# A nanobody against an acidic face of an MmcQ/YjbR protein

A glutamate projects from a helix of the MmcQ/YjbR family DNA-binding protein of Bifidobacterium magnum, offering a binder both a charged tip for hydrogen bonds and a short hydrocarbon stem for packing. Around it, other acidic side chains mingle with aliphatic ones.

Target sequence: MQPHFDTVSNMTTHTATRNGIIEYIGEHYSVDPEYLWKKYPDYAVFRHADNRKWFAIVMTVTAQQLHIAPDSIAGESVDIIDVKCDPDVNAALQGQPGFLPGYHMNHKNWITIMLDGRVPDEQIFELIDTSYDLTRR

Starting nanobody: EVQLVESGGGVVQPGGSLRLSCAASGSIFGNRVMAWYRQAPGKQRELVALILNEYLTVSADSVKGRFTISRVNAKDTVYLQMNSLRPEDTALYYCYMKVFVDGDTYEYWGQGTLVTVSS

The two are predicted to dock like this:
Amino acid sequence: MQPHFDTVSNMTTHTATRNGIIEYIGEHYSVDPEYLWKKYPDYAVFRHADNRKWFAIVMTVTAQQLHIAPDSIAGESVDIIDVKCDPDVNAALQGQPGFLPGYHMNHKNWITIMLDGRVPDEQIFELIDTSYDLTRR
Amino acid sequence: EVQLVESGGGVVQPGGSLRLSCAASGSIFGNRVMAWYRQAPGKQRELVALILNEYLTVSADSVKGRFTISRVNAKDTVYLQMNSLRPEDTALYYCYMKVFVDGDTYEYWGQGTLVTVSS
Repeated sequence: MQPHFDTVSNMTTHTATRNGIIEYIGEHYSVDPEYLWKKYPDYAVFRHADNRKWFAIVMTVTAQQLHIAPDSIAGESVDIIDVKCDPDVNAALQGQPGFLPGYHMNHKNWITIMLDGRVPDEQIFELIDTSYDLTRR
Repeated sequence: EVQLVESGGGVVQPGGSLRLSCAASGSIFGNRVMAWYRQAPGKQRELVALILNEYLTVSADSVKGRFTISRVNAKDTVYLQMNSLRPEDTALYYCYMKVFVDGDTYEYWGQGTLVTVSS
């Protein structure tokens, strides 16, 4: 037992996690998350300050809610982000690992990205940036 | 106005290679997506490959592993490297660009460049 050792985690090597995304959006766009529902206290909504449009929503859901696990073993939590996405890019990404139809959003204009590390961090941040630009009016 | 100019099409034997290029002319301001589409006789136009940036590219399943889309950084020139060509890749290949500016989208199509794969 090594009680005096540094407790630095060596588990994760990716930064596009819930907290990483909150930090990224705060640093790049000066937008803090808003929590709009008492029933869903972890749904973090990011919206433009001027026009109040949503450009990202971070949620914790179950694999069953996403229809990616058998009902008999559903219940495992997974973090996701919804972003607005160009319909052509969205259609091209469907079927690739970690990309799903927009959860509780219009499936043509919104895409769901799993935040479990299967989608590279750079792709997630670029899609957030694109969503921010698409919603700037 | 923005124009897209394709080049690099031609006739090639099966198993051969071609590199298509597309240059955008004019002043372009905003984020953009660039892509290659193709249309074979009697078929619908289909996406071949799409690039948002160096980290986000997509290829159709039918060309995955054989075709690579790329873009020269700081320029609006996109390439499609086509390897291991098959007769079913014969089509008119179109360059496509979509630009996002302050919530608006603008679409641009090239005139197409013909690729024929025949023995």

Residues are numbered sequentially along each chain, not by an antibody scheme. All structures and outcomes here are computed predictions, and none has been tested in the laboratory.

That glutamate is target Glu126, which meets Leu52 and Asn53 of the binder's CDR2 loop. Binder Val33 and Leu50 rest on target Val89, while Lys98 in CDR3 forms salt bridges with target Asp86 and Asp88. Each mutant alters the binder, building on the best design so far.

## 1. Tyr55Leu and Phe100Tyr

Together, Tyr55Leu and Phe100Tyr are computed to be neutral. Leucine in CDR2 preserves the packing on target Glu122 and the backbone hydrogen bond to Gln123. Tyrosine in CDR3 still lies against target Asp86 and Leu134 and adds a hydrogen bond to Asp86, without net benefit. The starting design stays.

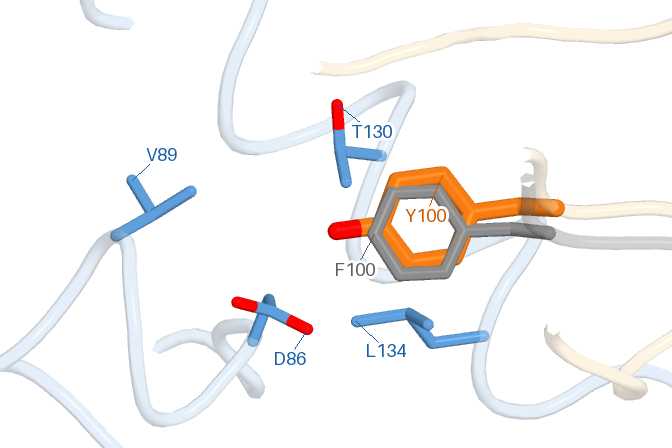
Phe100Tyr, with the old side chain in gray, the new one in orange and target Asp86, Val89, Thr130 and Leu134 in blue. These views use one predicted model apiece and draw its polar contacts as dashes; the text counts only contacts that most of the models share.

## 2. Leu52Gln

Leu52Gln is predicted to diminish binding. The CDR2 leucine packs against target Glu126, and a polar amide may be a poor substitute for its hydrocarbon surface. The mutant cannot be placed reliably on the target, so its contacts are unknown.

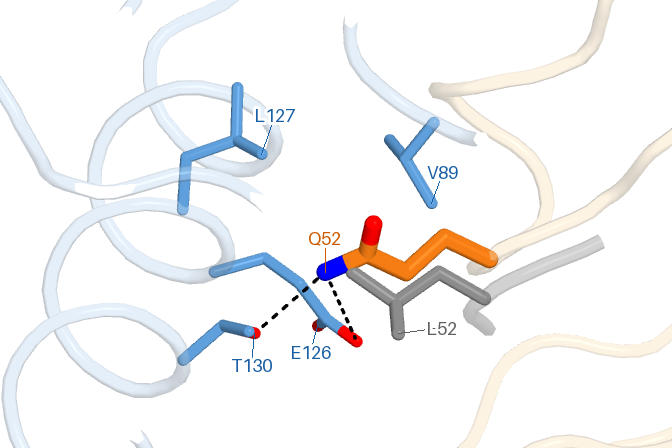
Leu52Gln near target Val89, Glu126, Leu127 and Thr130.

## 3. Gly103Ser

Gly103Ser leaves predicted binding about the same and is not kept. The CDR3 glycine skims the target's C-terminal end, and serine only grazes Arg137 there. Binder Val58 gains contact with target Gln96, to no evident advantage.

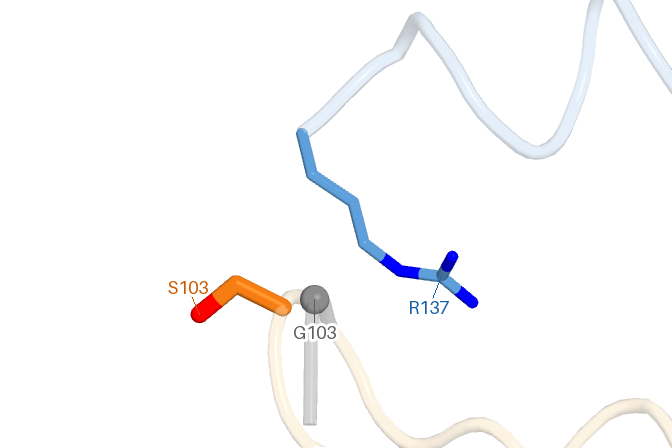
Gly103Ser near target Arg137, with the old binder laid onto the new pose.

## 4. Asn31Phe and Gly103Asp

The mutant carrying Asn31Phe and Gly103Asp underperforms in silico. It removes the CDR1 amide that hydrogen-bonds to target Asp133 and puts a charge at the CDR3 fringe. Ring bulk or repulsion from that aspartate could be responsible, but the modelled complex is too uncertain to tell.

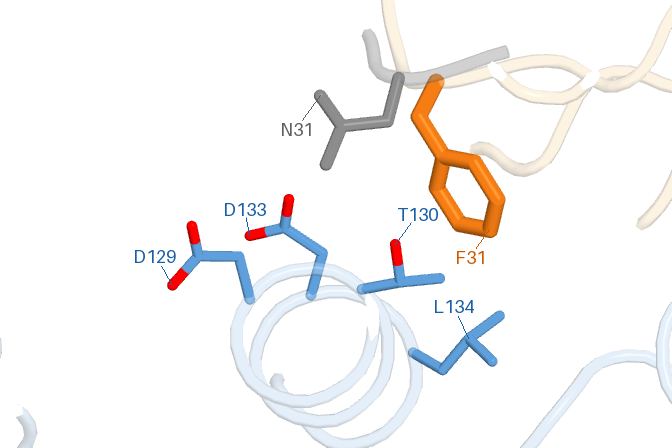
Asn31Phe beside target Asp129, Thr130, Asp133 and Leu134.

## 5. Val58Thr and Glu107Asp

Val58Thr with Glu107Asp is computed to be unfavorable. Threonine introduces a hydroxyl where the CDR2 valine covers nonpolar target Ala92 and Leu93, while aspartate retains a CDR3 negative charge that originally lies near target Asp88. No dependable geometry emerges, and neither mutation can be blamed alone.

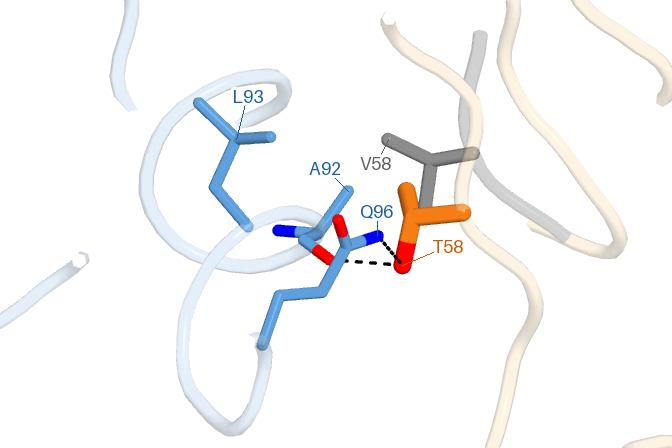
Val58Thr beside target Ala92, Leu93 and Gln96.

## 6. Leu56Asp

Leu56Asp is predicted to diminish binding. Leucine at this CDR2 position rests on target Gln123 and Leu127. The mutant's placement is uncertain, but burying a carboxylate on a helix that already carries acidic residues would plausibly be costly.

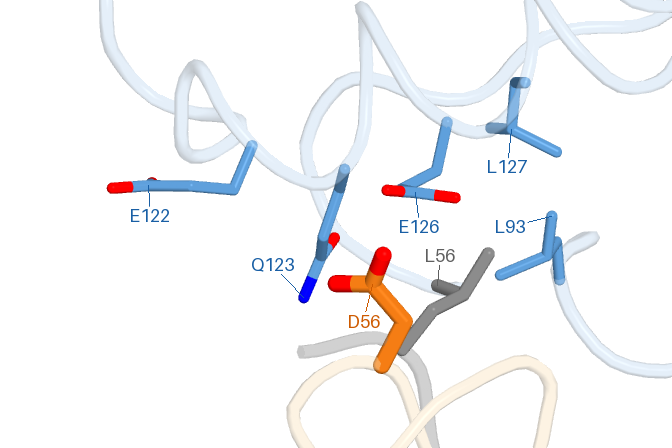
Leu56Asp laid onto the earlier design's pose, with target Leu93, Glu122, Gln123, Glu126 and Leu127.

## 7. Phe100Lys

Phe100Lys performs about as well as the starting design in silico. It trades a ring lying on target Asp86 and Leu134 for a flexible cation. Pairing with the aspartate is conceivable, but there is no trustworthy structure to show it. The starting sequence remains the best design so far.

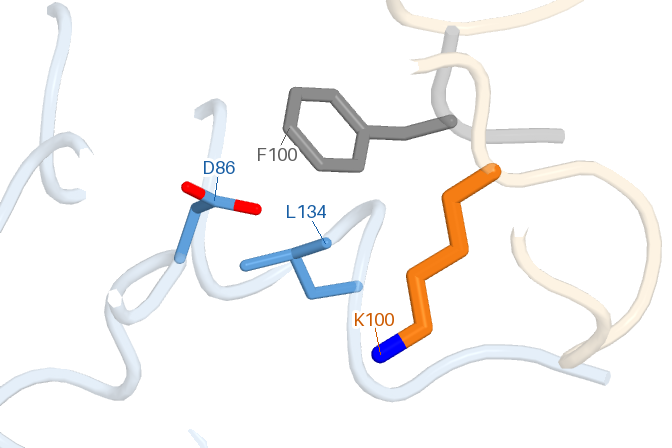
Phe100Lys near target Asp86 and Leu134.

## 8. Asn31Leu and Asn53Leu

Asn31Leu and Asn53Leu together are predicted to boost binding greatly. In CDR1, position 31 exchanges its hydrogen bond to target Asp133 for packing on Thr130. In CDR2, Leu53 lies against target Glu126 and Thr130 and hydrogen-bonds to the glutamate through its backbone.

Nearby, binder Leu52 gains contact with target Leu127 and Thr130, and the backbone of binder Glu54 also bonds to target Glu126, although binder Tyr96 loses its hydrogen bond to target Asp88. The likely benefit is a continuous nonpolar patch that still leaves the glutamate with polar partners. The two mutations share the credit, and both are carried forward.

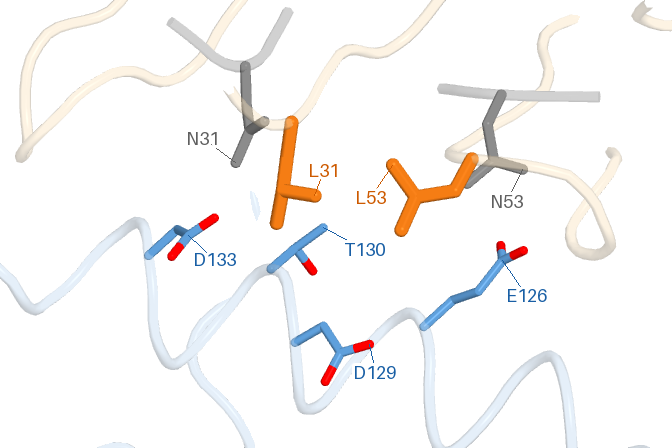
Asn53Leu and Asn31Leu with target Glu126, Asp129, Thr130 and Asp133.

## 9. Val33Ile

Val33Ile outperforms the best design so far in silico and is retained. This CDR1 residue keeps its contact with target Val89 and now reaches Asp86 as well, so the extra carbon may improve the fit in this background.

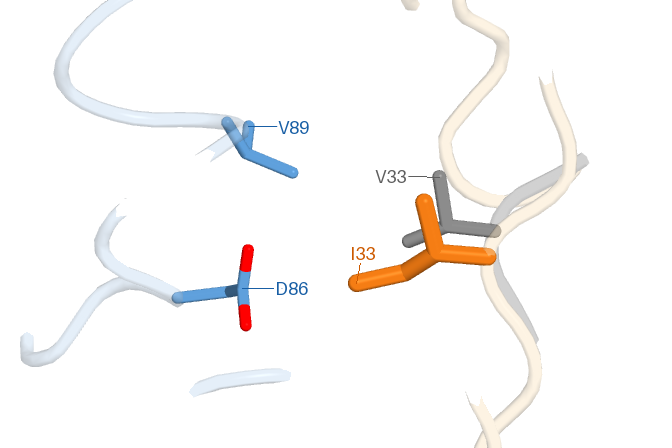
Val33Ile beside target Asp86 and Val89.

## 10. Phe100His

Phe100His is computed to be favorable and joins the design. Histidine maintains the packing on target Leu134 but meets Asp86 with a hydrogen bond instead of simple contact. A compact polar ring may suit this boundary between acidic and nonpolar surface. The bond alone is an incomplete explanation, since tyrosine also forms one in the neutral first mutant.

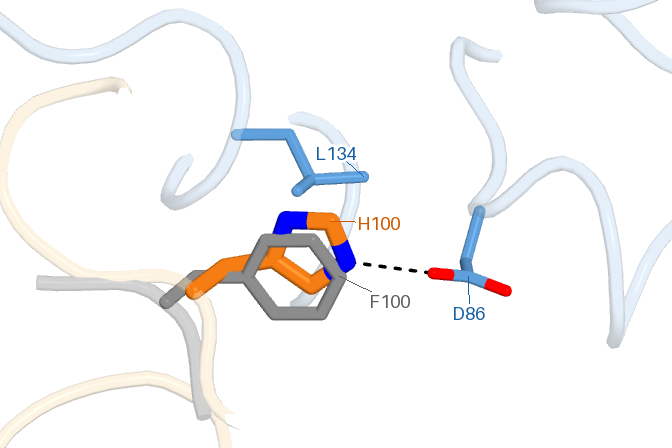
Phe100His beside target Asp86 and Leu134.

## 11. Ile33Gly

Ile33Gly is predicted to diminish binding sharply. Packing on target Asp86 and Val89 disappears, and binder Leu31 shifts from target Leu134 to Asp133. Glycine probably leaves a gap and may loosen CDR1, so isoleucine stays.

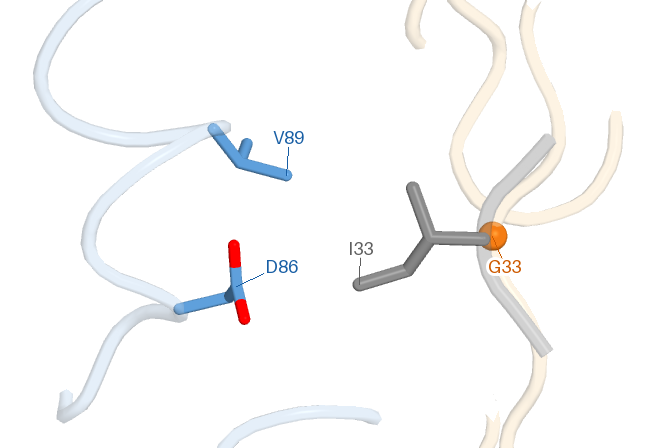
Ile33Gly with target Asp86 and Val89.

## 12. His100Tyr and Asp102Glu

Combining His100Tyr with Asp102Glu makes little computed difference, and neither is adopted. Tyrosine reproduces the hydrogen bond to target Asp86 and the contact with Leu134, and also packs on the aspartate, suggesting that either polar ring can serve. At binder position 102, both acids merely brush target Arg137.

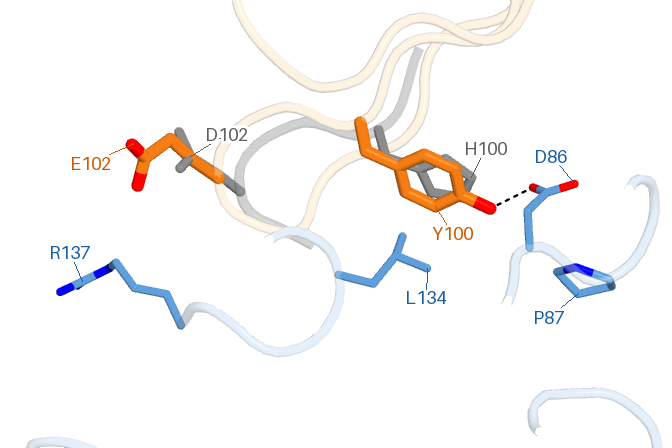
His100Tyr and Asp102Glu near target Asp86, Pro87, Leu134 and Arg137.

## 13. Leu52Ile

Leu52Ile underperforms in silico. Leucine spans target Glu126, Leu127 and Thr130, whereas its isomer leaves these for Val89. Branching closer to the backbone apparently spoils the fit against the helix, so nonpolar character alone seems insufficient here.

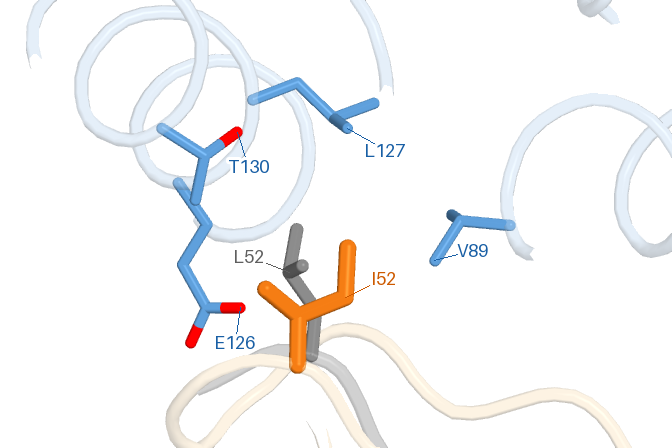
Leu52Ile among target Val89, Glu126, Leu127 and Thr130.

## 14. Tyr55Asp

Tyr55Asp is computed to be unfavorable. Backbone hydrogen bonds to target Gln123 and Glu126 survive, as does contact with Glu122, but the ring's packing on Glu126 gives way to a nearby negative charge. Repulsion is a likely cause, consistent with the tolerance of uncharged leucine in the first mutant.

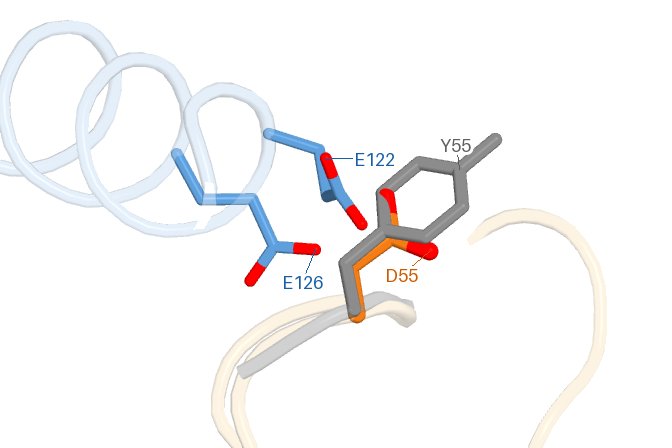
Tyr55Asp beside target Glu122 and Glu126.

## 15. Ile33Val

The reversion Ile33Val leaves predicted binding essentially unchanged, and isoleucine is kept. Valine now touches both target Asp86 and Val89, just as isoleucine does. The earlier advantage of the larger residue may therefore depend on its surroundings, which now include binder His100.

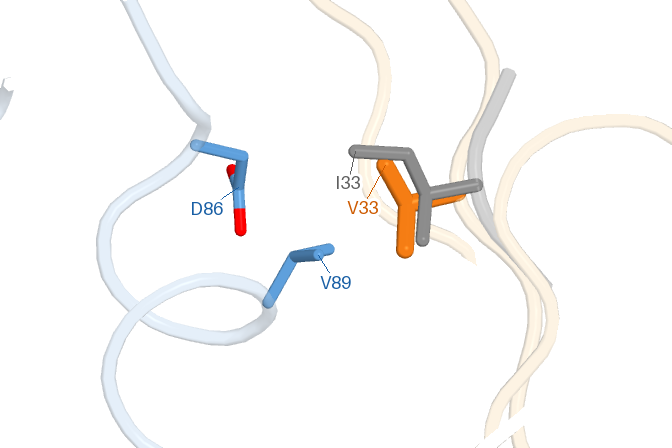
Ile33Val beside target Asp86 and Val89.

## 16. Leu53Lys and Val101Arg

Leu53Lys with Val101Arg is neutral in silico and is not carried forward. Lysine keeps the backbone bond to target Glu126 and the packing on Glu126 and Thr130, presumably using its hydrocarbon stem much like leucine. Binder position 101 makes no lasting contact in either form, and binder Tyr55 loses its backbone bond to target Gln123.

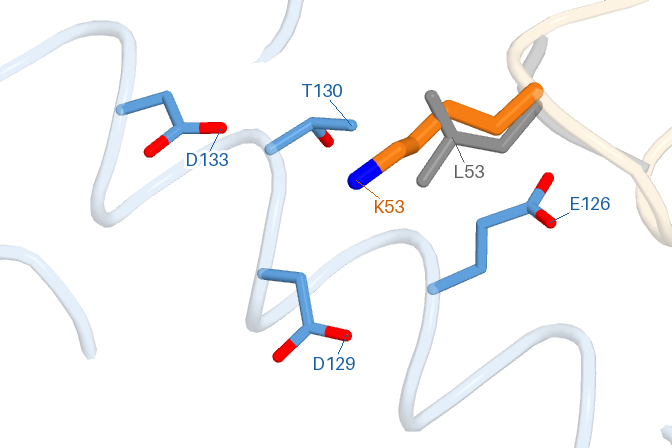
Leu53Lys near target Glu126, Asp129, Thr130 and Asp133.

## 17. Leu52Glu and Leu53Phe

Leu52Glu and Leu53Phe together are computed to be strongly unfavorable. Binder position 52 abandons target Glu126 and Leu127, touching Val89 and Thr130, while the phenylalanine keeps packing on Glu126 but loses Thr130 and the backbone bond. A new hydrogen bond from binder Lys64 to target Gln96 does not compensate. An acid in the nonpolar patch is a plausible cause, though the bulky ring may contribute.

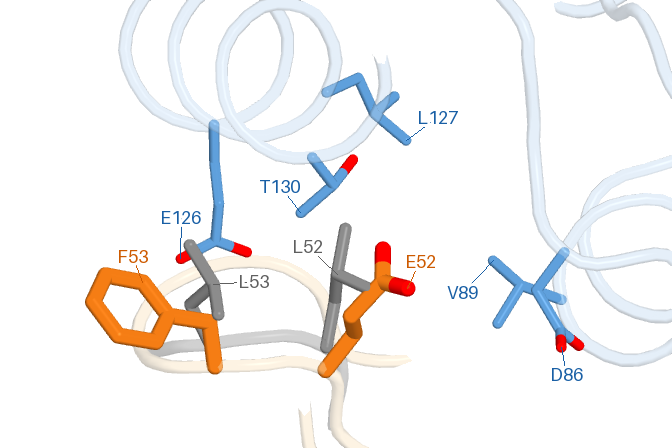
Leu52Glu and Leu53Phe with target Asp86, Val89, Glu126, Leu127 and Thr130.

## 18. Val58His

Val58His roughly matches the best design so far in silico, and valine remains. Histidine keeps contact with target Ala92 and gives up Leu93, while forming hydrogen bonds to Gln96 and the Ala92 backbone. The polar gains may simply offset the lost packing.

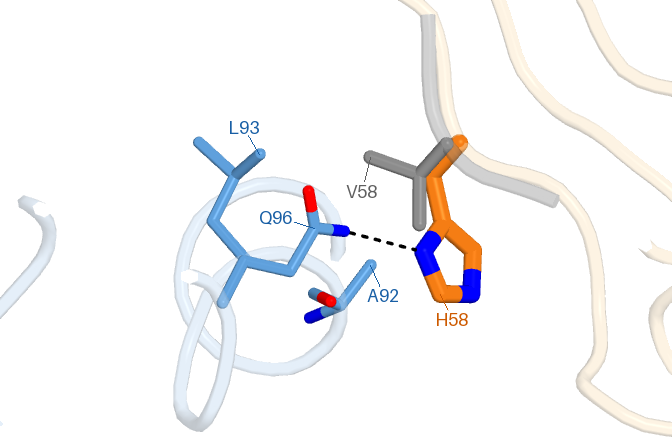
Val58His beside target Ala92, Leu93 and Gln96.

## What the target wants from a binder

The best design overall is mutant 10, which carries Asn31Leu, Val33Ile, Asn53Leu and Phe100His. It far outperforms the starting nanobody in silico, and its interface is modelled with confidence.

Final sequence: EVQLVESGGGVVQPGGSLRLSCAASGSIFGLRIMAWYRQAPGKQRELVALILLEYLTVSADSVKGRFTISRVNAKDTVYLQMNSLRPEDTALYYCYMKVHVDGDTYEYWGQGTLVTVSS

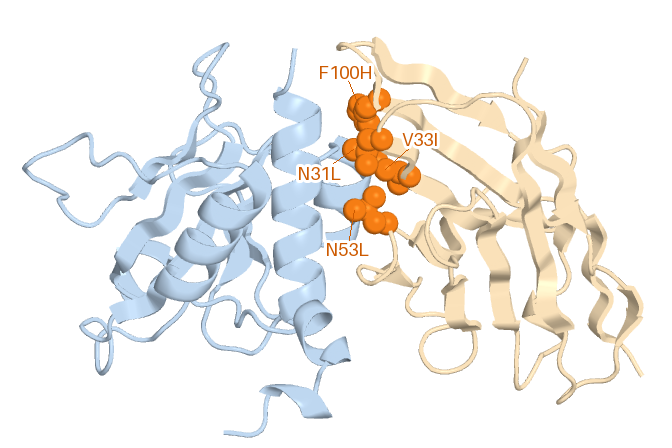
The final complex, with the target in pale blue, the binder in pale orange and the side chains that differ from the start as orange spheres.

The predictions favor aliphatic side chains over target Leu127, Thr130 and Leu134, supplied by binder leucines 31, 52, 53 and 56, while the CDR2 backbone hydrogen-bonds to target Glu126. Binder position 52 prefers leucine even to isoleucine, whereas position 53 appears to accept lysine. Position 33 needs a side chain such as valine or isoleucine to cover target Val89, and position 58 takes valine or histidine against target Ala92.

At target Asp86 and Asp88, the favored design keeps the salt bridges of binder Lys98, which no mutant tests, and places a hydrogen-bonding ring at binder position 100. Changes at the loosely engaged CDR3 positions 101 to 103 show no predicted benefit. Above all, the predictions argue against removing the side chain at 33, reshaping Leu52, or adding negative charge at positions 52, 55 and 56, where the binder faces an already acidic helix.